Biochemist: A lone tryptophan sits on a strand beside helices rich in leucine and methionine. That is our site, on a bacterial pyridoxamine 5'-phosphate oxidase putative domain-containing protein.

The target sequence is MSGPLAINSIFEYIDSLSVMVLSTACFDTETEGGTACASGKIGPEAAQSQGPLVLRSTPVFFARKNNSFYFISVAKTVHARNISQNPYISAAVTKNYRNYRDIKGVQLFGRCSEIEGLTGIARAAMVYFSKFSDLKSFMQMDLLKSAVDVKWYELAAERLIYTDNTIRFGYKEEVEL

The starting minibinder is MSVKEQLKRFAKNGGDFSDEEIKQFFENLEKEMGKDVFKRLKASKGSPNRIVQFLMKLLDDLE

Predicted structure:
């Protein structure tokens, strides 16, 4: 391969899939119940003298528009707390392959944050439920009739790494977004 | 343009709308639906989520 793949082809692969796996992190504190992650920011000094670094892999349904990857979650989940304390995350987008020669995948890197305000939530919801029309009836009932505090998130992707064995074995391309 | 047509346009193209276009969309929707109905939607606890859910229900009713 002599030149980079067009970004639109990579986005077409991403858009054909529905789930991304978030990679979020915290430093585990040794508290009763073992639930707390260290409060604090990412940095060389944030990790010292706390508990071990704990990674969380969380599958979420996502919908993309441009470089934004939208998903929803309940605010009290572990990954939601990890994101609020350390917004720089990664995510993987790939499907289950039977043949290694067919493997494709994307690693996304960027800043993830909770979306606030009607305008941002309206945009995210239109993108998300255009992709996932089966889910909107369920969400409409829950939000209208429930106390559950559902939050909207945006992963603003800054960089991706694309793998595509159909071009050649081990083909990789890194793209700044 | 009817409310239904405005909702269909937003559902198809809302991800491409600027913040100002989305604000204008809600202003037009308020004008067509009547201010009292729309004010109750905005005043709801969890207001942005409830307004979005109301829009999703209207879109389902159109289909």
């Amino acid at each position: 391969m002599s030149g980079p793949l067009a970004i639109n082809s990579i986005f077409e692969y991403i858009d054909s899939l529905s789930v991304m796996v978030l990679s979020t992190a915290c430093f585990d504190t040794e508290t009763e119940g073992g639930t707390a992650c260290a409060s604090g920011k990412i940095g060389p000094e944030a990790a010292q003298s706390q508990g071990p670094l704990v990674l969380r892999s969380t599958p979420v349904f996502f919908a993309r528009k441009n470089n934004s990857f939208y998903f929803i979650s309940v605010a009290k989940t572990v990954h939601a707390r990890n994101i609020s304390q350390n917004p720089y995350i990664s995510a993987a987008v790939t499907k289950n392959y039977r043949n290694y020669r067919d493997i494709k995948g994307v690693q996304l890197f960027g800043r993830c944050s909770e979306i606030e305000g009607l305008t941002g939530i309206a945009r995210a919801a239109m993108v998300y439920f255009s992709k996932f029309s089966d889910l909107k009836s369920f969400m409409q009932m829950d939000l209208l009739k429930s106390a559950v505090d559902v939050k909207w998130y945006e992963l603003a992707a800054e960089r991706l790494i694309y793998t595509d064995n159909t071009i050649r074995f081990g083909y990789k391309e890194e793209v700044e977004l | 343009m009817s409310v239904k047509e405005q909702l269909k346009r937003f559902a198809k193209n809302g991800g491409d709308f600027s913040d100002e276009e989305i604000k204008q969309f809600f202003e037009n929707l308020e004008k067509e639906m009547g201010k009292d109905v729309f004010k109750r939607l905005k005043a709801s606890k969890g207001s942005p989520n409830r307004i979005v859910q109301f829009l999703m229900k209207l879109l389902d009713d159109l289909e």

Structural biologist: Every structure and outcome here is computed by a model, and no binding is measured.

Biochemist: What comes of the binder substitutions Gly15Lys and Met56Leu, in helices 1 and 4?

Structural biologist: Predicted affinity is lower. Neither version docks convincingly, so contacts offer no explanation. The start remains the working design.

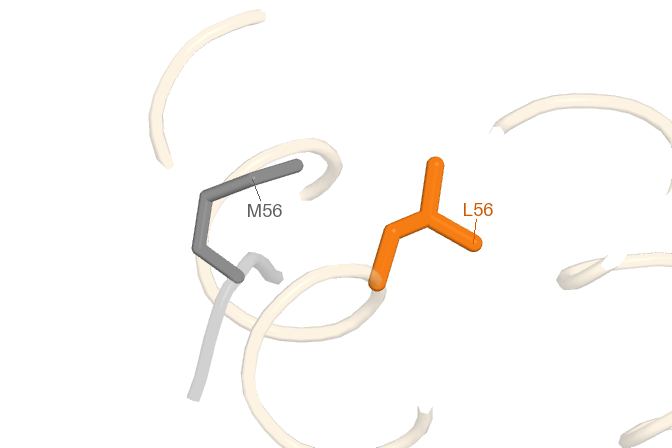
Met56Leu, with the old binder overlaid on the new pose; close-ups show old side chains gray, new ones orange and target residues blue, though none is near enough here. Dashes in these pictures mark polar contacts in a single prediction; the text follows the consensus of the predictions, so the two can differ.

Biochemist: And Phe17Met, in the loop after helix 1?

Structural biologist: It scores far above the start and becomes the working design. A credible pose appears, with Met17's backbone hydrogen-bonding to the target's Arg123. Phenylalanine has that backbone too, so perhaps the flexible methionine lets the loop settle.

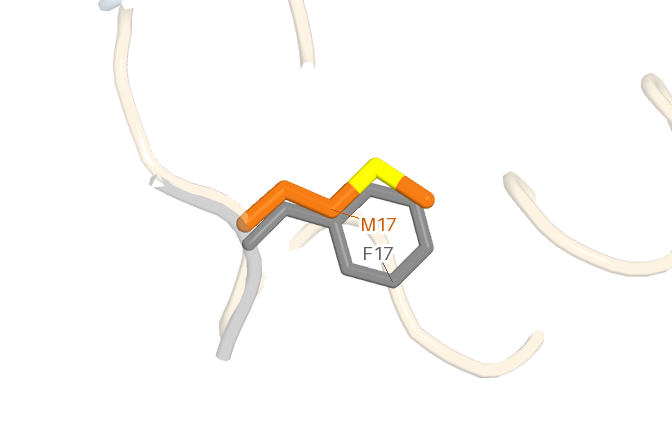
Phe17Met, with no target residue close enough to draw.

Biochemist: What about Asn49Lys with Val52Thr, in helix 4?

Structural biologist: Predicted affinity is higher, and both carry forward. Asn49 hydrogen-bonds to the target's Trp152 and Val150 backbone; the longer lysine instead reaches the backbone of Leu143, Ser146 and Val148. Val52 lies against the target's Ile121 and Ala122, whereas threonine meets Leu143 and takes over bonding to Trp152. Backbone carbonyls suit an amine and tryptophan's NH suits a hydroxyl, but the credit cannot be divided.

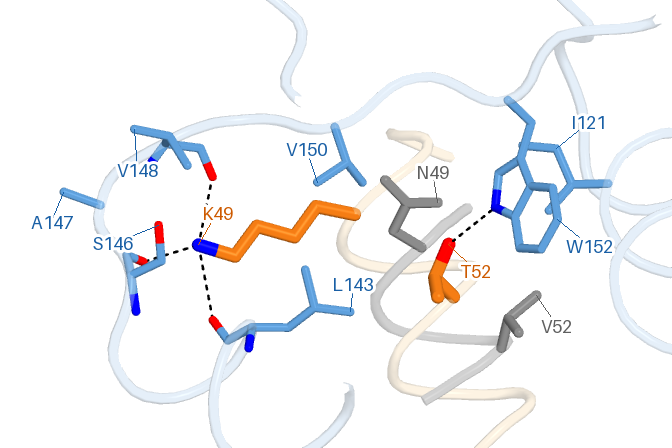
Asn49Lys and Val52Thr with target Ile121, Leu143, Ser146, Val148, Val150 and Trp152.

Biochemist: How do Phe10Tyr in helix 1 and Ser18Asp in the following loop fare?

Structural biologist: They score far below the working design. Tyrosine keeps phenylalanine's contacts with the target's Ala122 and Met126, adding a hydrogen bond to Ala122's backbone. Residue 18 only grazes Arg123 either way. Binder Leu59 loses Phe129, but the contacts hardly explain so large a drop.

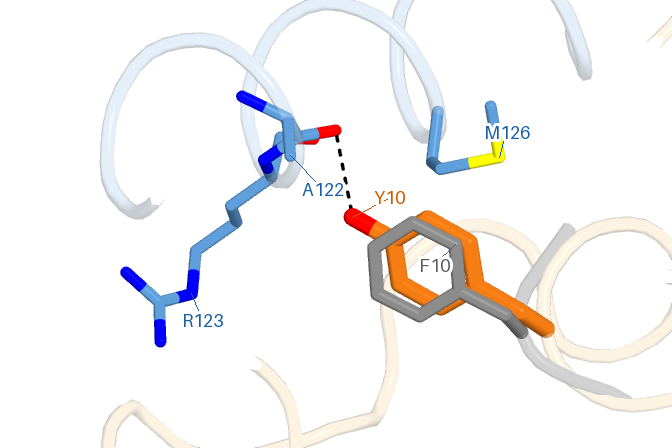
Phe10Tyr beside target Ala122, Arg123 and Met126.

Biochemist: Take Met56Ile with Leu59Ala, in helix 4.

Structural biologist: Predicted affinity is much lower. Met56 spans the target's Phe129, Lys136, Met139, Gln140 and Leu143; isoleucine keeps only Phe129 and Gln140. Alanine gives up Leu59's contacts with Met126 and Phe129, and binder Asp60 loses its salt bridge to Lys136. Together they probably leave a greasy surface poorly covered.

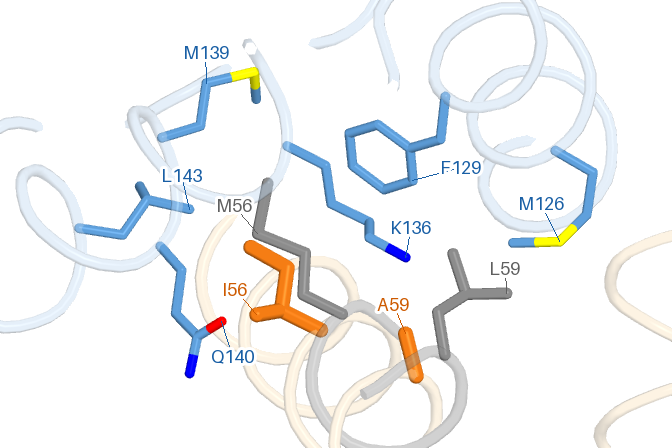
Met56Ile and Leu59Ala facing target Met126, Phe129, Lys136, Met139, Gln140 and Leu143.

Biochemist: What happens with Phe26Gly in helix 2 and Leu41Met in helix 3?

Structural biologist: The pair falls far below the working design, with no reliable pose. Both original residues rest on the target's Leu118, and Phe26 also on Ala122. Glycine removes the ring and favors helices poorly, a plausible cause, though not isolated.

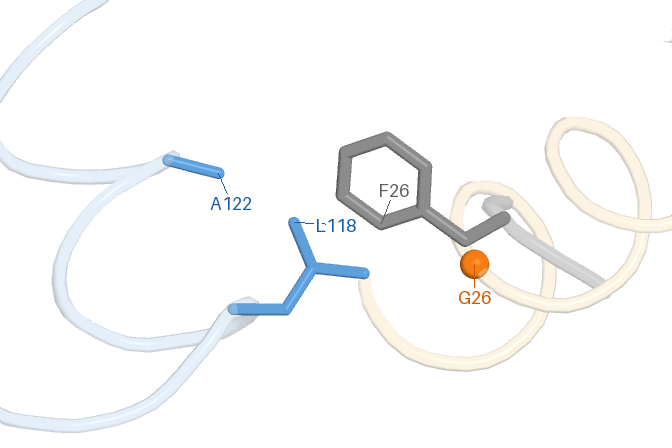
Phe26Gly overlaid on the earlier pose, by target Leu118 and Ala122.

Biochemist: And Ile22Met, in helix 2, with Lys49Glu?

Structural biologist: Lower predicted affinity. Methionine keeps isoleucine's contacts with the target's Thr119 and Arg123 and adds Ala122. Glutamate forfeits lysine's backbone hydrogen bonds and brings negative charge near the target's Asp149, making repulsion a likely contributor.

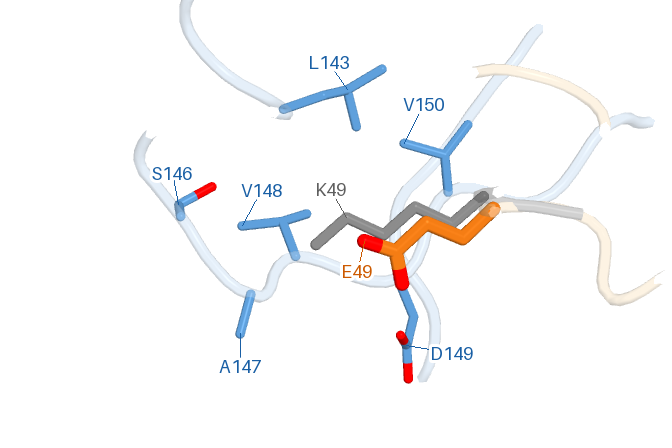
Lys49Glu near target Leu143, Ser146, Val148 and Asp149.

Biochemist: What does Lys23Ile do in helix 2?

Structural biologist: It scores level with the working design, which stays. Isoleucine sits against the target's Thr119, which lysine only brushes, but binder Ile51 loses Gly117 and Thr52 loses Leu143. Gains and losses may cancel.

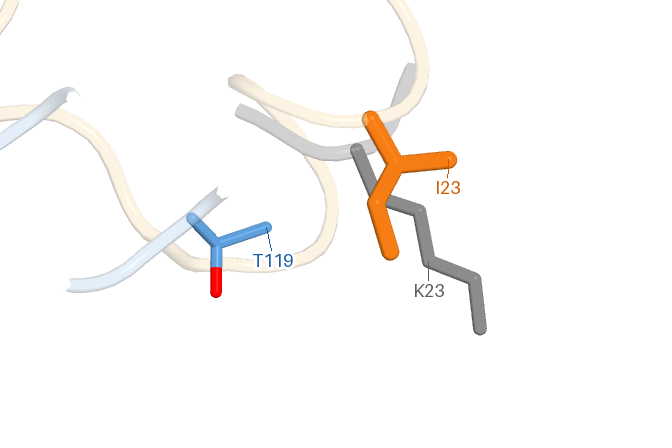
Lys23Ile beside target Thr119.

Biochemist: How about Gly46Tyr, in the loop before helix 4, with Met56Leu?

Structural biologist: This round scores above the working design and replaces it. Glycine makes no lasting contact, while tyrosine lays its ring on the target's Leu118. Leu56 keeps methionine's partners except Leu143, whose backbone now hydrogen-bonds to binder Gln53. Asp60's salt bridge and some of Lys49's hydrogen bonds go. Covering Leu118 may outweigh those losses, though neither substitution is tested alone.

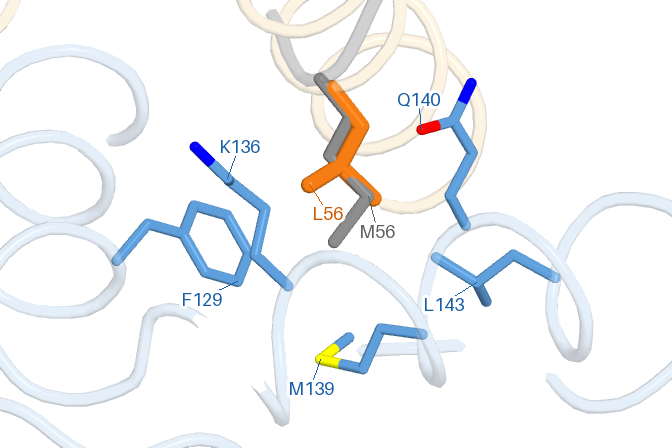
Met56Leu among target Phe129, Lys136, Met139, Gln140 and Leu143.

Biochemist: Does Asp60Ser, late in helix 4, matter?

Structural biologist: Predicted affinity is essentially unchanged, so it is not kept. Aspartate by now only skims the target's Gln140, and serine has no consistent partner. The position looks peripheral.

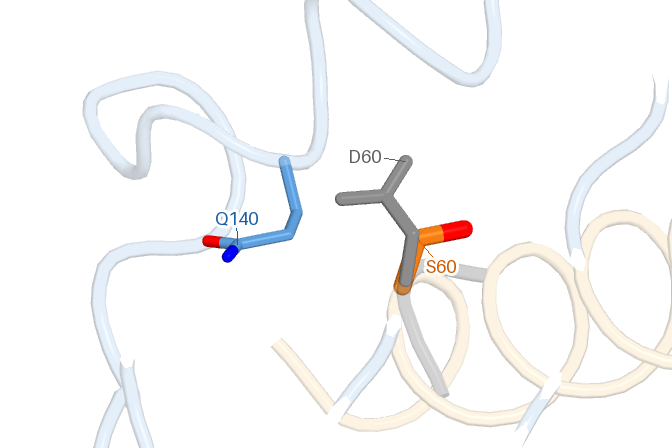
Asp60Ser near target Gln140.

Biochemist: What of Ala11Leu with Gly15Lys, in helix 1?

Structural biologist: They score below the working design. Residue 11 scarcely reaches the target's Met126 either way. Lysine presses on Met126 and Val127, which glycine only grazes, while binder Phe10 loses Ala122, Asp16 loses Lys65 and Met17 loses its bond to Arg123. The added bulk may displace this stretch.

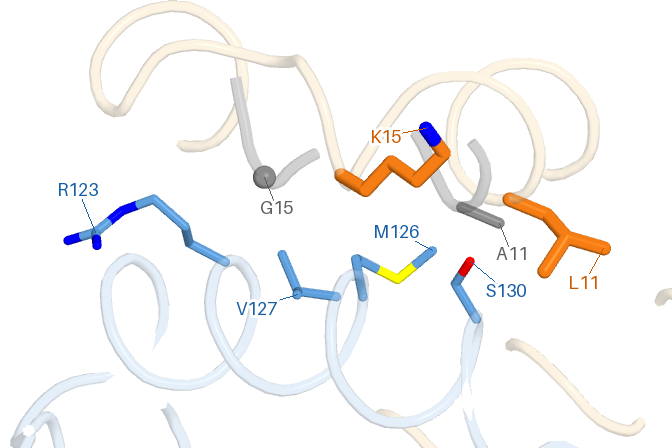
Gly15Lys and Ala11Leu beside target Arg123, Met126, Val127 and Ser130.

Biochemist: And Leu56Arg?

Structural biologist: Predicted affinity barely moves, and leucine stays. Of leucine's target partners, Phe129, Lys136, Met139 and Gln140, arginine retains only Phe129. Binder Lys49 and Thr52 pick up Leu144, which may compensate.

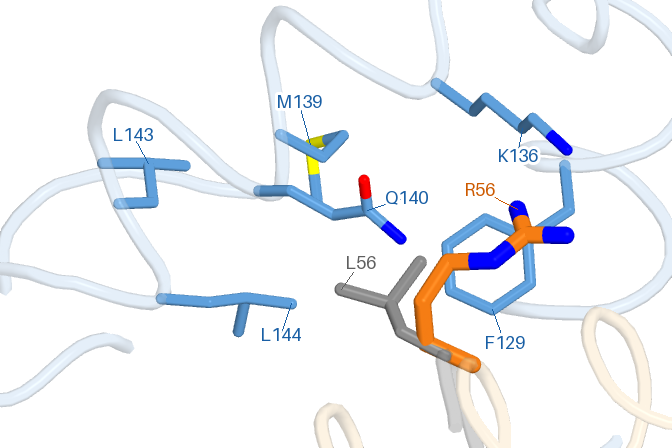
Leu56Arg among target Phe129, Lys136, Met139, Gln140, Leu143 and Leu144.

Biochemist: What follows from Gly14Val, in helix 1, with Ile22Thr?

Structural biologist: Predicted affinity is lower. Valine leans on the target's Arg123 and Met126, which glycine hardly meets. The smaller, polar threonine keeps Thr119 but loses isoleucine's contact with Arg123, and binder Asp16 leaves Lys65. Crowding at 14 or thinner packing at 22 could be responsible.

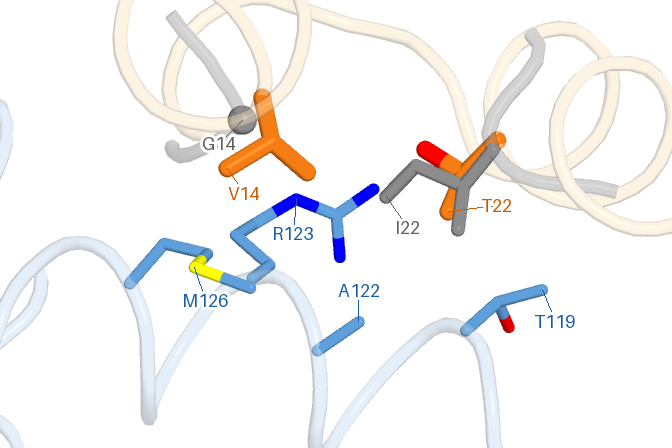
Ile22Thr and Gly14Val by target Thr119, Ala122, Arg123 and Met126.

Biochemist: How does Ala11Lys fare?

Structural biologist: It scores about even and is left aside. Alanine just brushes the target's Met126; lysine approaches the like-charged Lys136. Binder Phe10 loses Ala122 and Met126, but Leu7 and Met17 take up Met126, perhaps offsetting that.

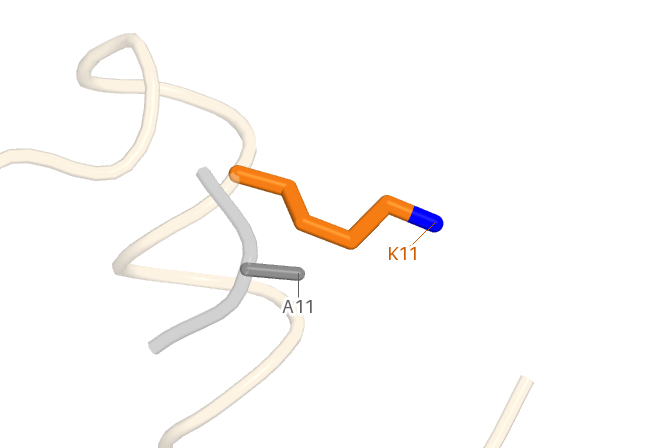
Ala11Lys, with the old binder overlaid on the new pose and no target residue close enough to draw.

Biochemist: And Ala11Leu with Gln53Lys, in helix 4?

Structural biologist: Predicted affinity is about the same, so neither is adopted. Leucine now nestles against the target's Met126 and Ser130, with a backbone hydrogen bond to Ser130. Lysine trades glutamine's hold on Leu143 for contact with Leu144. Since Leu11 is tolerated here, suspicion for the earlier pairing shifts toward Lys15, without proof.

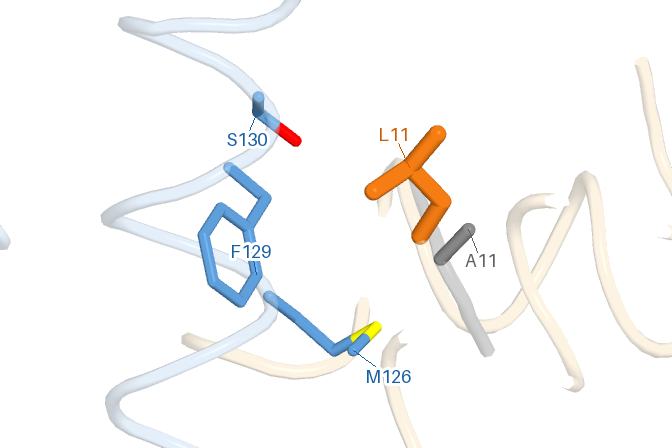
Ala11Leu beside target Met126, Phe129 and Ser130.

Biochemist: What about Ser18Pro with Leu55Trp, in helix 4?

Structural biologist: That scores far below the working design. Residue 18 remains at the fringe of the target's Arg123. Leu55 fits against Ile121 and Ala122; tryptophan leaves Ile121 for Met126, and binder Gln53 loses its bond to Leu143. The ring may be too large, or proline may distort the loop.

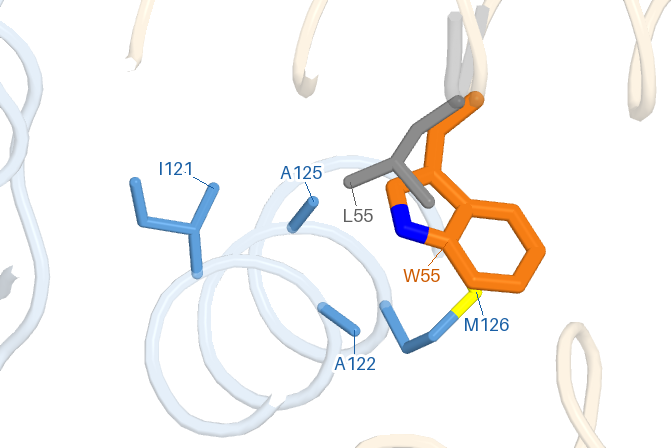
Leu55Trp against target Ile121, Ala122, Ala125 and Met126.

Biochemist: And Ile22Lys with Asn28Asp, both in helix 2?

Structural biologist: Predicted affinity is far lower, and the model no longer places the binder with confidence. Asn28 has no regular target contact, whereas Ile22 lies against Thr119 and Arg123. A positive charge beside that arginine is the likelier cause, though unproven.

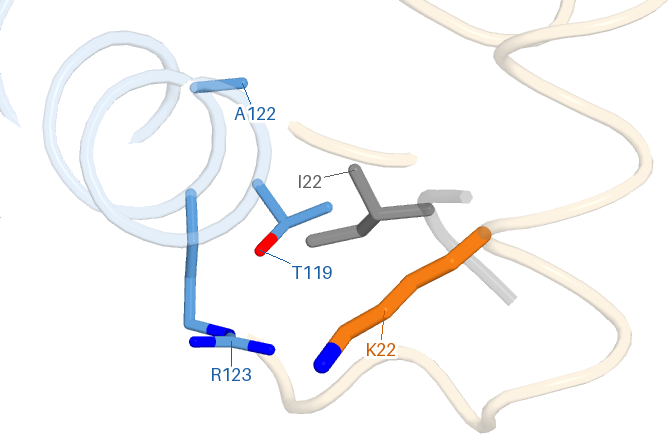
Ile22Lys overlaid on the earlier pose, near target Thr119, Ala122 and Arg123.

Biochemist: Which design comes out best overall?

Structural biologist: The one carrying Phe17Met, Gly46Tyr, Asn49Lys, Val52Thr and Met56Leu. Its predicted affinity is far higher than the start's, and its modelled interface is confident.

Its sequence is MSVKEQLKRFAKNGGDMSDEEIKQFFENLEKEMGKDVFKRLKASKYSPKRITQFLLKLLDDLE

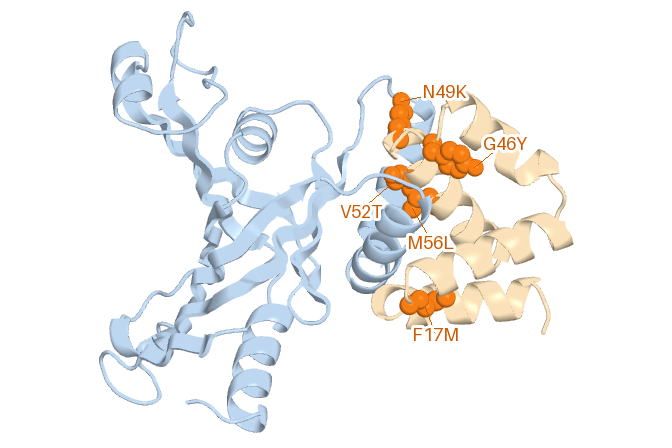
The final complex, target pale blue and binder pale orange, with side chains that differ from the start as orange spheres.

Biochemist: So what does this target want from a binder?

Structural biologist: The predictions favor hydrophobic cover for the target helix bearing Leu118, Ile121, Ala122 and Met126. The binder supplies rings at Phe10, Phe26 and Tyr46, and aliphatic chains at Pro48, Ile51, Leu55 and Leu59. Binder Ile22 covers Thr119 and Arg123, while Leu56 reaches Phe129 and Met139, although arginine is tolerated at 56.

Around that core, they favor methionine at binder position 17 and matched polar groups. Binder Asp16 and Asp19 form salt bridges with the target's Lys65 and Arg123. Binder Lys49 and Gln53 hydrogen-bond to the backbone of Ser146 and Leu143, and Thr52 to Trp152. Binder positions 11, 23 and 60 look permissive.

The cautions come from paired substitutions, so they are tentative. In the binder, the predictions disfavor an acid at 49, lysine or threonine at 22, shrinking 26 or 59, isoleucine at 56, tyrosine at 10, tryptophan at 55, replacing Ser18, and bulk in place of Gly14 or Gly15. Extra contacts alone do not reliably raise predicted affinity.